The site on this HPt domain-containing protein from Parabacteroides poses a problem of mixed chemistry. Phenylalanines and methionines lie among histidines, asparagines and charges of both signs, so a binder has to cover oily surface without leaving polar groups buried and unpaired. The binder here is an 86-residue minibinder that meets the site mainly through helices 1 and 4. All structures and changes in binding are computed predictions, not laboratory measurements.

Target sequence: MTDKYKCQLQEAGVNLDSALNRFMGNEMLYAKFLRNFVQDESFQKLEESLKAKEIHDAFMYAHTMKGIVANLGIQSLWDILTPMAEQLRNEDPENIPDQQEILKRRYNEICNIINENQL

Starting binder: MSAEVIRRFVEAYRSGALSDREVAEEVKEQMRRERRPVNEELVERFLREVRGLPVEERVTHLVRLIWELFIEAQRETPREFHRRRR

The predicted pose of the binder on its target:
Amino acid sequence: MTDKYKCQLQEAGVNLDSALNRFMGNEMLYAKFLRNFVQDESFQKLEESLKAKEIHDAFMYAHTMKGIVANLGIQSLWDILTPMAEQLRNEDPENIPDQQEILKRRYNEICNIINENQL
Amino acid sequence: MSAEVIRRFVEAYRSGALSDREVAEEVKEQMRRERRPVNEELVERFLREVRGLPVEERVTHLVRLIWELFIEAQRETPREFHRRRR
Repeated sequence: MTDKYKCQLQEAGVNLDSALNRFMGNEMLYAKFLRNFVQDESFQKLEESLKAKEIHDAFMYAHTMKGIVANLGIQSLWDILTPMAEQLRNEDPENIPDQQEILKRRYNEICNIINENQL
Repeated sequence: MSAEVIRRFVEAYRSGALSDREVAEEVKEQMRRERRPVNEELVERFLREVRGLPVEERVTHLVRLIWELFIEAQRETPREFHRRRR
């Protein structure tokens, strides 16, 4: 991973030190899992579930996504997904539209960084 | 699974203290202690893929296995939202 790539991820709220420690310092393997994250359907399924008002499915995808971003150190997404998943679990959607908009913006930013640095 | 636990498995595997099968069984047991499902197909693929590889490549495959197992476990439906007799 280049210094530019690391810097972009850190500026977007990725805790690289924590994530790389959990990958035993293997940057190539970590980068591979970041690319897999872009291909993961959980975000798309979450958006579809929310549009369809399928709260149980939305919780499932938010919970899955939360676990994935925690392991990849993507703190900026974790900070939104954690309260969002809790609200979906409790079937209390009051703040979900605002959270979804922030989540989408941050998700797209992270994905753009990963796509620009395909290694 | 914590970075410390992963490091212990990696060190034991790299040093030869644990064989391919032994380290795979230790990972599976750790997943069970943490109450996480284990995708056995991923474990069997690991065992096939590492055969004959240099030690550092086998270690990379081990770290990959651990993360693939964990990601797969995250995709299981959360218990409180399973549709059992909904």

Each variant is made from the running best and compared with it, beginning with the starting binder.

## Variant 1: Q74S, P78G

What happens when Q74S and P78G trim two side chains in the binder's helix 4?

The pair is predicted to be harmless. S74 still rests against target G67, though Q74's backbone hydrogen bond to target T64 is gone, and G78 only grazes target M60 and H63, where P78 packs. New contacts may compensate, including a hydrogen bond from binder H82 to target D57. The start remains the running best.

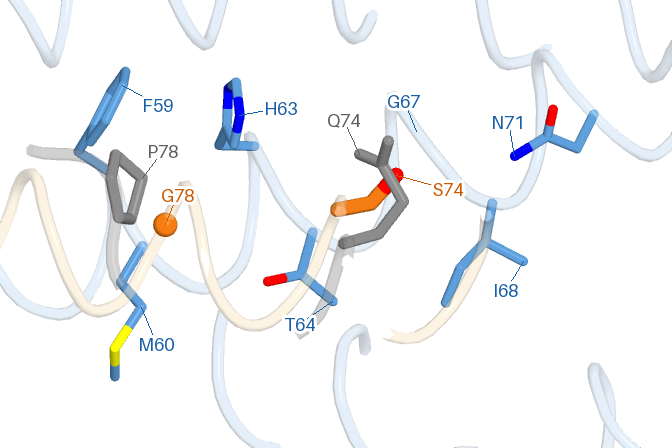
Q74S and P78G near target M60, H63, T64 and G67, with old side chains in gray, new ones in orange and target residues in blue. Dashes in these pictures mark polar contacts in a single prediction; the text goes by what most predictions agree on, which may be fewer bonds.

## Variant 2: R75A, R83K

How does the binder fare when R75A and R83K replace two helix 4 arginines?

It ranks lower, and the pair is dropped. In the running best, R75 forms a salt bridge with target D40 and R83 lies against target H56. Alanine cannot keep that bridge, a plausible cost, but the variant has no reliable placement and either substitution could be responsible.

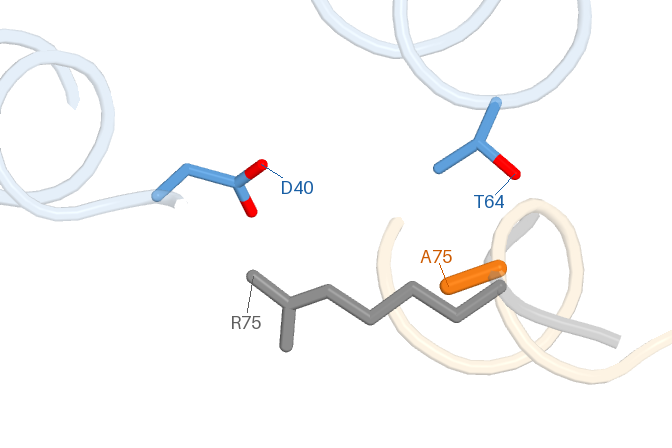
R75A near target D40 and T64, with the variant laid onto the earlier design's pose.

## Variant 3: A3Q, I6R

What do A3Q and I6R do in helix 1?

Together they are predicted to weaken binding, and neither is kept. Binder A3 sits against target N21 and R22, and I6 against target M24. Longer, polar side chains may suit these close contacts poorly, though where they would lie is uncertain.

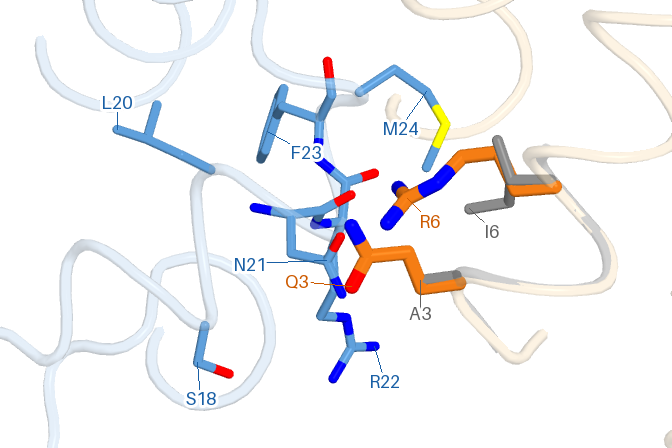
A3Q and I6R near target N21, R22 and M24, overlaid on the earlier design's pose.

## Variant 4: R64M, W67Y

How does helix 4 respond to R64M with W67Y?

The result is a poorer predicted binder and is set aside. Binder R64 touches target L29, while W67 covers target R22, F23, F33 and N71 and hydrogen-bonds to the R22 backbone. Tyrosine may not reproduce that arrangement, but the new complex is too uncertain to show this, and R64M could also contribute.

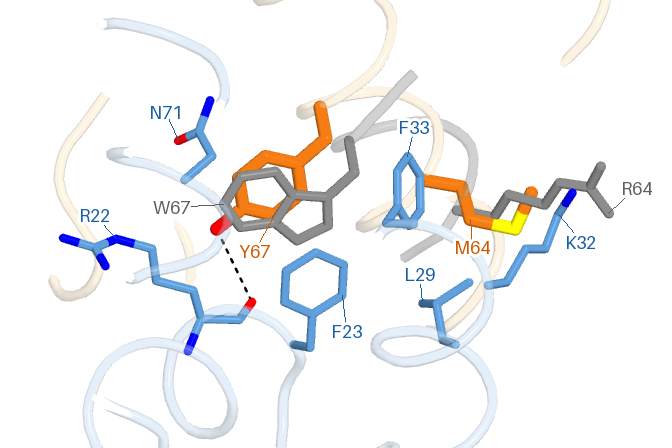
W67Y and R64M with target R22, F23, L29, K32, F33 and N71.

## Variant 5: W67Y, Q74T, R75Y, R83K

What if W67Y comes with Q74T, R75Y and R83K instead?

This variant also ranks below the start, which stays in place. The substitutions disturb helix 4 contacts running from target F23 and F33 past G67 to H56, and Y75 has no charge to offer target D40. No dependable pose emerges, so the loss cannot be traced to one position.

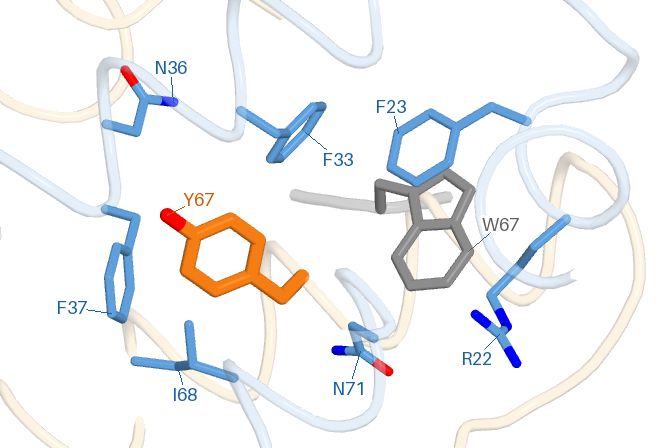
W67Y among target R22, F23, F33 and N71.

## Variant 6: V63Y, W67L

What follows when V63Y adds an aromatic side chain and W67L removes one a turn along helix 4?

The exchange is predicted to be harmful and is not retained. Binder V63 fits against target F23 and L29, where tyrosine might be crowded, and leucine cannot make W67's hydrogen bond to target R22. Both explanations are tentative, since the variant's position on the target is unresolved.

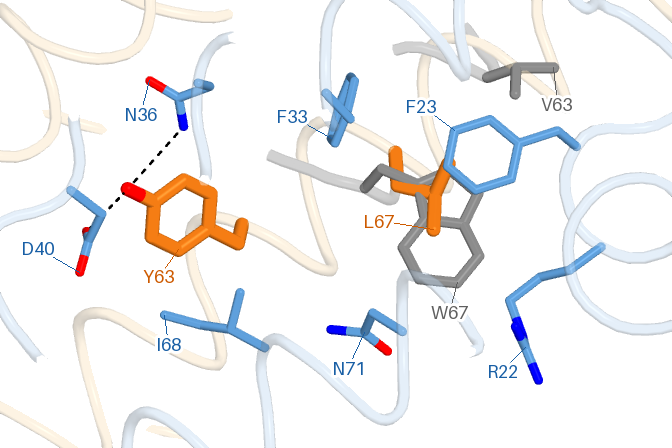
W67L and V63Y near target R22, F23, F33 and N71.

## Variant 7: T77L

Does T77L, alone in helix 4, change the ranking?

The ranking hardly moves. Binder T77 contacts target M60, whereas L77 finds no steady partner, which suggests that this contact contributes little. The running best is unchanged.

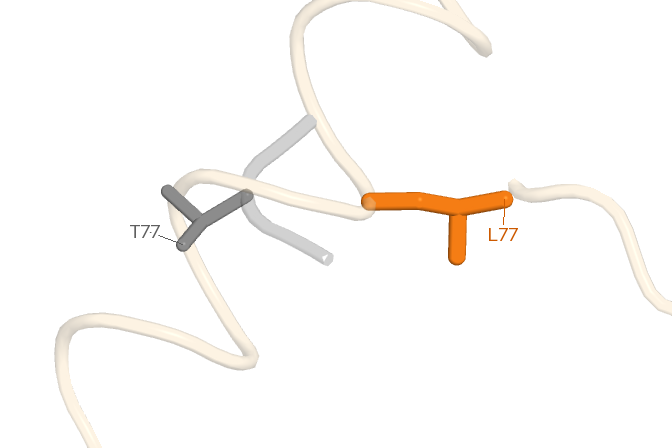
T77L with the old binder laid onto the new pose and no target residue close enough to draw.

## Variant 8: A3M, Q74R

What comes of A3M in helix 1 and Q74R in helix 4?

Predicted binding weakens, and both are discarded. Binder A3 lies against target N21 and R22, and Q74 against target G67. Longer side chains may be hard to accommodate at either spot, although there is no trustworthy pose to confirm crowding.

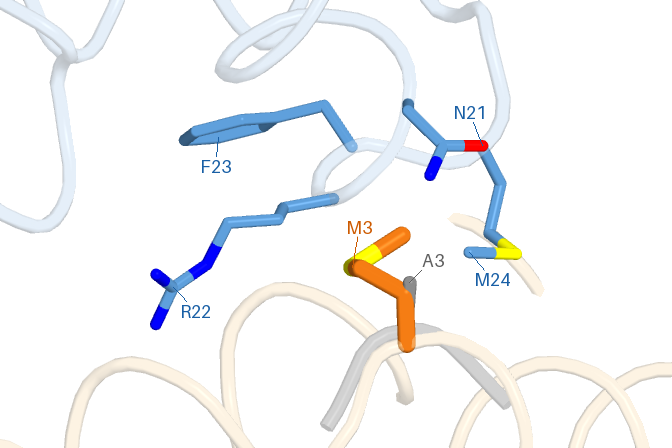
A3M near target N21, R22, F23 and M24, laid onto the earlier design's pose.

## Variant 9: F81T

What is the effect of F81T, near the end of helix 4?

It makes a poorer predicted binder, so F81 stays. The binder's ring rests on target F59 and R89. The variant cannot be placed with confidence, but short, polar threonine probably covers this patch less well than a larger hydrophobic side chain.

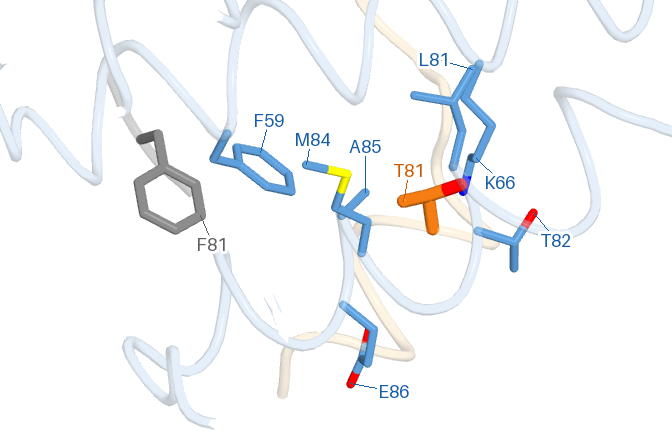
F81T near target F59, K66 and A85, laid onto the earlier design's pose.

## Variant 10: R64E

What happens when R64E reverses a charge in helix 4?

The variant ranks higher and becomes the running best. Binder E64 keeps the contact with target L29, adds one with F33 and forms a salt bridge with K32. This substitution acts alone, and the likely reason for the gain is that a negative charge replaces a positive one near the target's lysine. Farther along, binder P78 loses its contact with target H63.

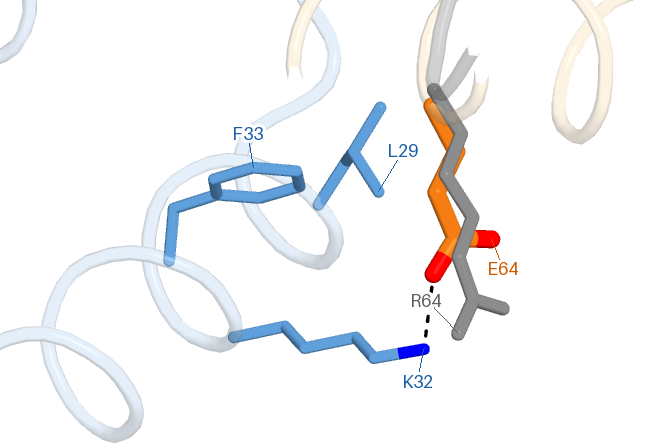
R64E beside target L29, K32 and F33.

## Variant 11: W67V, P78A

How do W67V and P78A in helix 4 affect the new running best?

They yield a far better predicted binder, and both are carried forward. V67 keeps tryptophan's contacts with target F23, F33 and N71 while giving up those with R22. A78 settles onto target M60 and H63, where P78 no longer has a steady contact.

Binder H82 also gains a hydrogen bond to target D57, and binder R85 a salt bridge with target E91, while Q74 loses its backbone hydrogen bond to target T64. Alanine suits a helix better than proline, and removing tryptophan may let the helix seat differently, but their contributions cannot be separated.

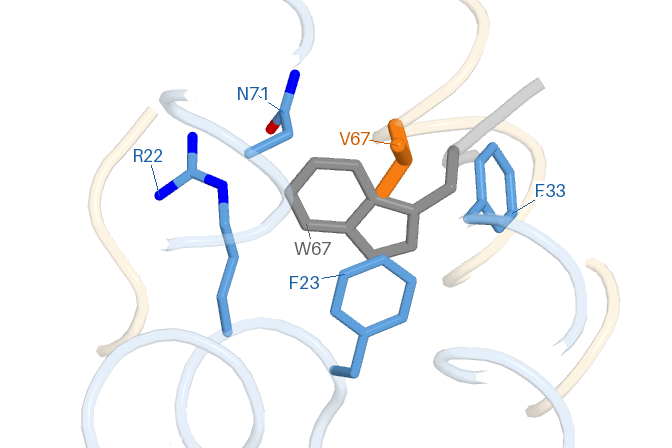
W67V among target R22, F23, F33 and N71.

## Variant 12: I6V, V10I, E64D, F81P

What about I6V and V10I in helix 1, with E64D and F81P in helix 4?

This combination ranks far lower and is dropped. In the running best, I6 and V10 touch target M24, E64 pairs with target K32, and F81 covers target F59 and R89. Shorter aspartate may reach the lysine less well, and proline may distort the helix as well as remove the ring. Without a reliable pose, the helix 1 changes cannot be ruled out either.

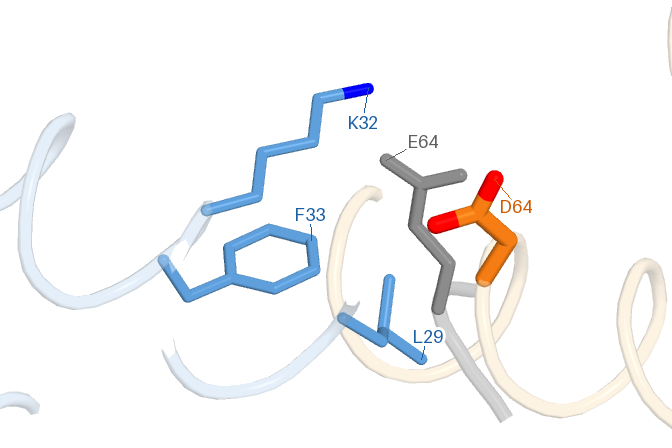
E64D with target L29, K32 and F33.

## Variant 13: V67N, Q74S

Where do V67N and Q74S, both in helix 4, leave the design?

They are predicted to strengthen binding and join the running best. Like valine, binder N67 touches target F23 and F33, but it also hydrogen-bonds to target N71 and the R22 backbone. A compact amide seems suited to the polar groups beside this aromatic patch. Binder S74 keeps glutamine's contact with target G67 and lets go of H63. Q74S also appears in the neutral variant 1, which hints at a larger role for N67 without isolating it.

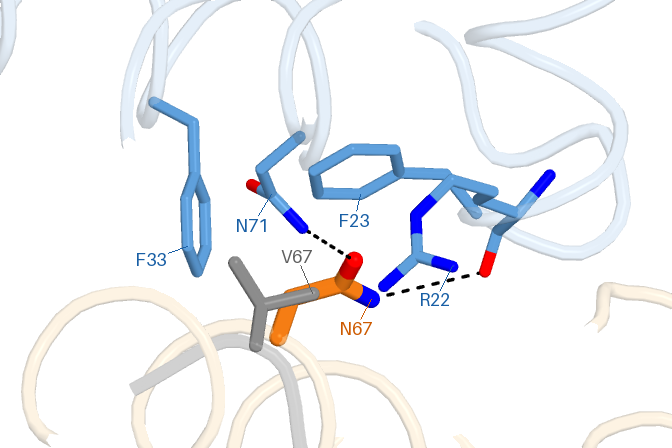
V67N with target R22, F23, F33 and N71.

## Variant 14: F70M, F81L, R85M, R86Q

What do F70M, F81L and R85M in helix 4 do alongside R86Q at the tail?

The set is predicted to be helpful, and all four pass into the running best. Binder L81 keeps the contact with target F59 and adds H63. M85 trades arginine's hydrogen bond to target H56 for packing across H56, F59 and R89. M70 only brushes the target, whereas F70 lies on target G67 and N71, and Q86 just reaches target H56. Better hydrophobic cover around target F59 may explain the gain, though no substitution is tested alone.

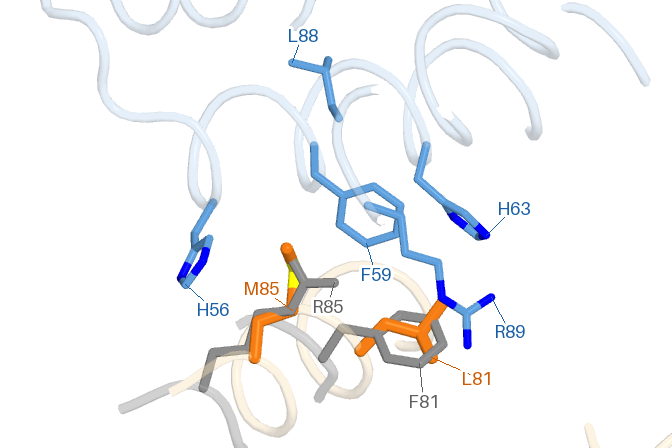
R85M and F81L with target H56, F59, H63, L88 and R89.

## Variant 15: M70E, T77S, A78G, E80R

How does helix 4 take M70E, T77S, A78G and E80R?

Predicted binding is about the same, and the running best stands. Binder S77 gains a hydrogen bond to target H63, while G78 loosens alanine's packing on target M60, H63 and T64, so the effects may cancel. Binder positions 70 and 80 have little or no target contact before or after.

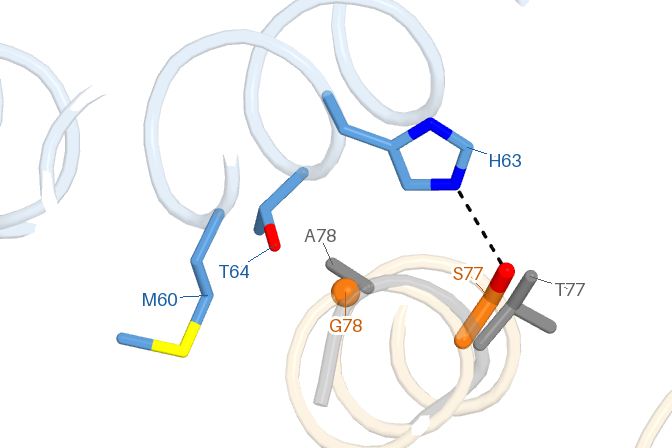
A78G and T77S near target M60, H63 and T64.

## Variant 16: N67W, H82D, M85R, Q86R

What happens when N67W, M85R and Q86R restore starting residues, together with H82D?

The result is a far poorer predicted binder and is discarded. Binder D82 puts a negative charge beside target D57, where histidine offers a hydrogen bond. W67 bonds to the target's R22 backbone but not to N71, and binder M1, I6 and V10 lose contacts with target R22 or M24. Repulsion and a shifted fit may outweigh the new salt bridges from R85 to target E91 and from R86 to target D57.

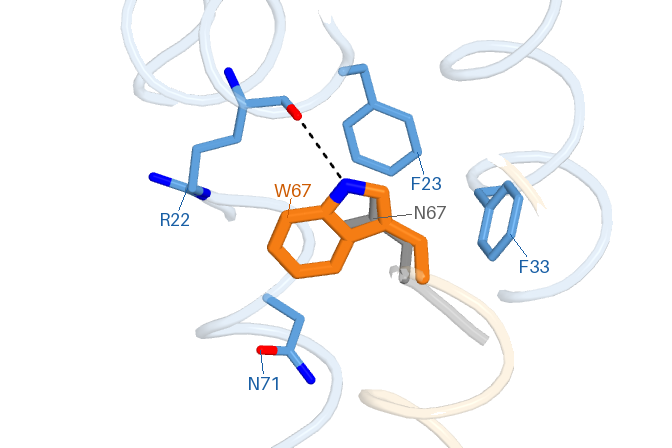
N67W among target R22, F23, F33 and N71.

## Variant 17: E68F, Q86K

Do E68F in helix 4 and Q86K at the tail make a difference?

They are predicted to be harmless, but are not adopted. Binder F68 leans on target F33 as glutamate does, and K86, like glutamine, only skims target H56. The unchanged contacts fit the unchanged rank.

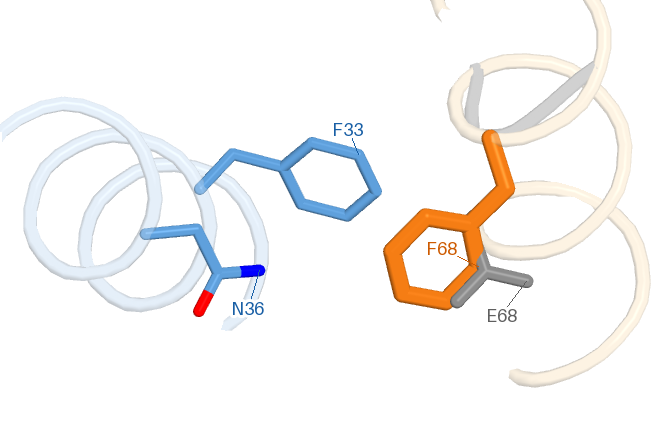
E68F beside target F33 and N36.

## Variant 18: N67F, E68R, A78G, H82A

What results from N67F, E68R, A78G and H82A along helix 4?

The variant ranks about level with the running best, which is retained. F67 covers target R22, F23, F33 and N71 without asparagine's hydrogen bonds. R68 brings a like charge near target K32, G78 packs more loosely, and A82 keeps target M60 but loses H56 and D57. New hydrogen bonds from binder R7 to target N21 and binder T60 to target N26 may help, but the contacts do not fully explain this tolerance.

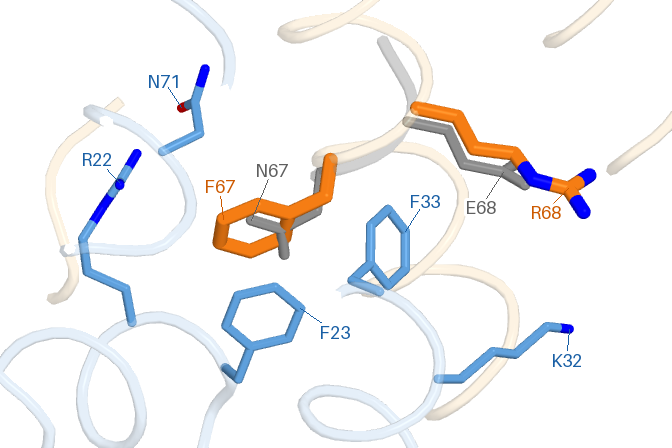
N67F and E68R with target R22, F23, K32, F33 and N71.

## Variant 19: S2K, R79H

How do S2K, just before helix 1, and R79H in helix 4 compare with the running best?

They leave predicted binding essentially unchanged and are not kept. Either residue at binder position 2 merely grazes target R22. H79 sits more closely on target M60 than arginine does, with no evident benefit.

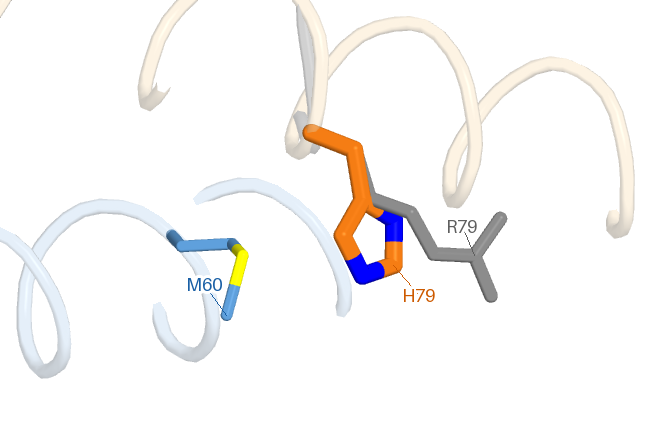
R79H beside target M60.

## The overall best and what the target favors

Variant 14 is the overall best and a far better predicted binder than the start, with a confidently modelled interface. It carries R64E, W67N, F70M, Q74S, P78A, F81L, R85M and R86Q.

Final binder: MSAEVIRRFVEAYRSGALSDREVAEEVKEQMRRERRPVNEELVERFLREVRGLPVEERVTHLVELINELMIEASRETARELHRRMQ

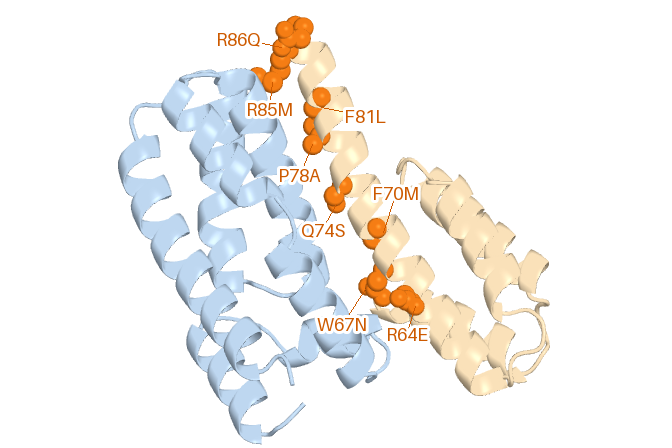
The whole final complex, with the target in pale blue, the binder in pale orange and side chains that differ from the start as orange spheres.

The predictions favor glutamate at binder position 64, facing target K32, the one gain traced to a single substitution. At binder position 67 they favor asparagine, which touches target F23 and F33 while bonding to R22 and N71. Valine and phenylalanine also serve there in some combinations, so neither small size nor hydrogen bonding is a strict rule.

Farther along helix 4, the favored design has hydrophobic I71 on target F33 and I68, small S74 over target G67, positive R75 opposite target D40, and A78 against target M60 and H63. Hydrophobic L81 and M85 cover target F59, and H82 bonds to target D57. At the other end of the site, small A3 meets target N21 and R22, while nonpolar I6, V10 and V63 gather around target M24. Binder positions 2, 68, 77, 79 and 80 appear permissive.

The predictions disfavor threonine at binder position 81. Less certainly, because the substitutions come in groups, they argue against proline at 78 or 81, aspartate at 64 or 82, tryptophan or tyrosine at 67, long side chains at 3, and losing the arginine at 75.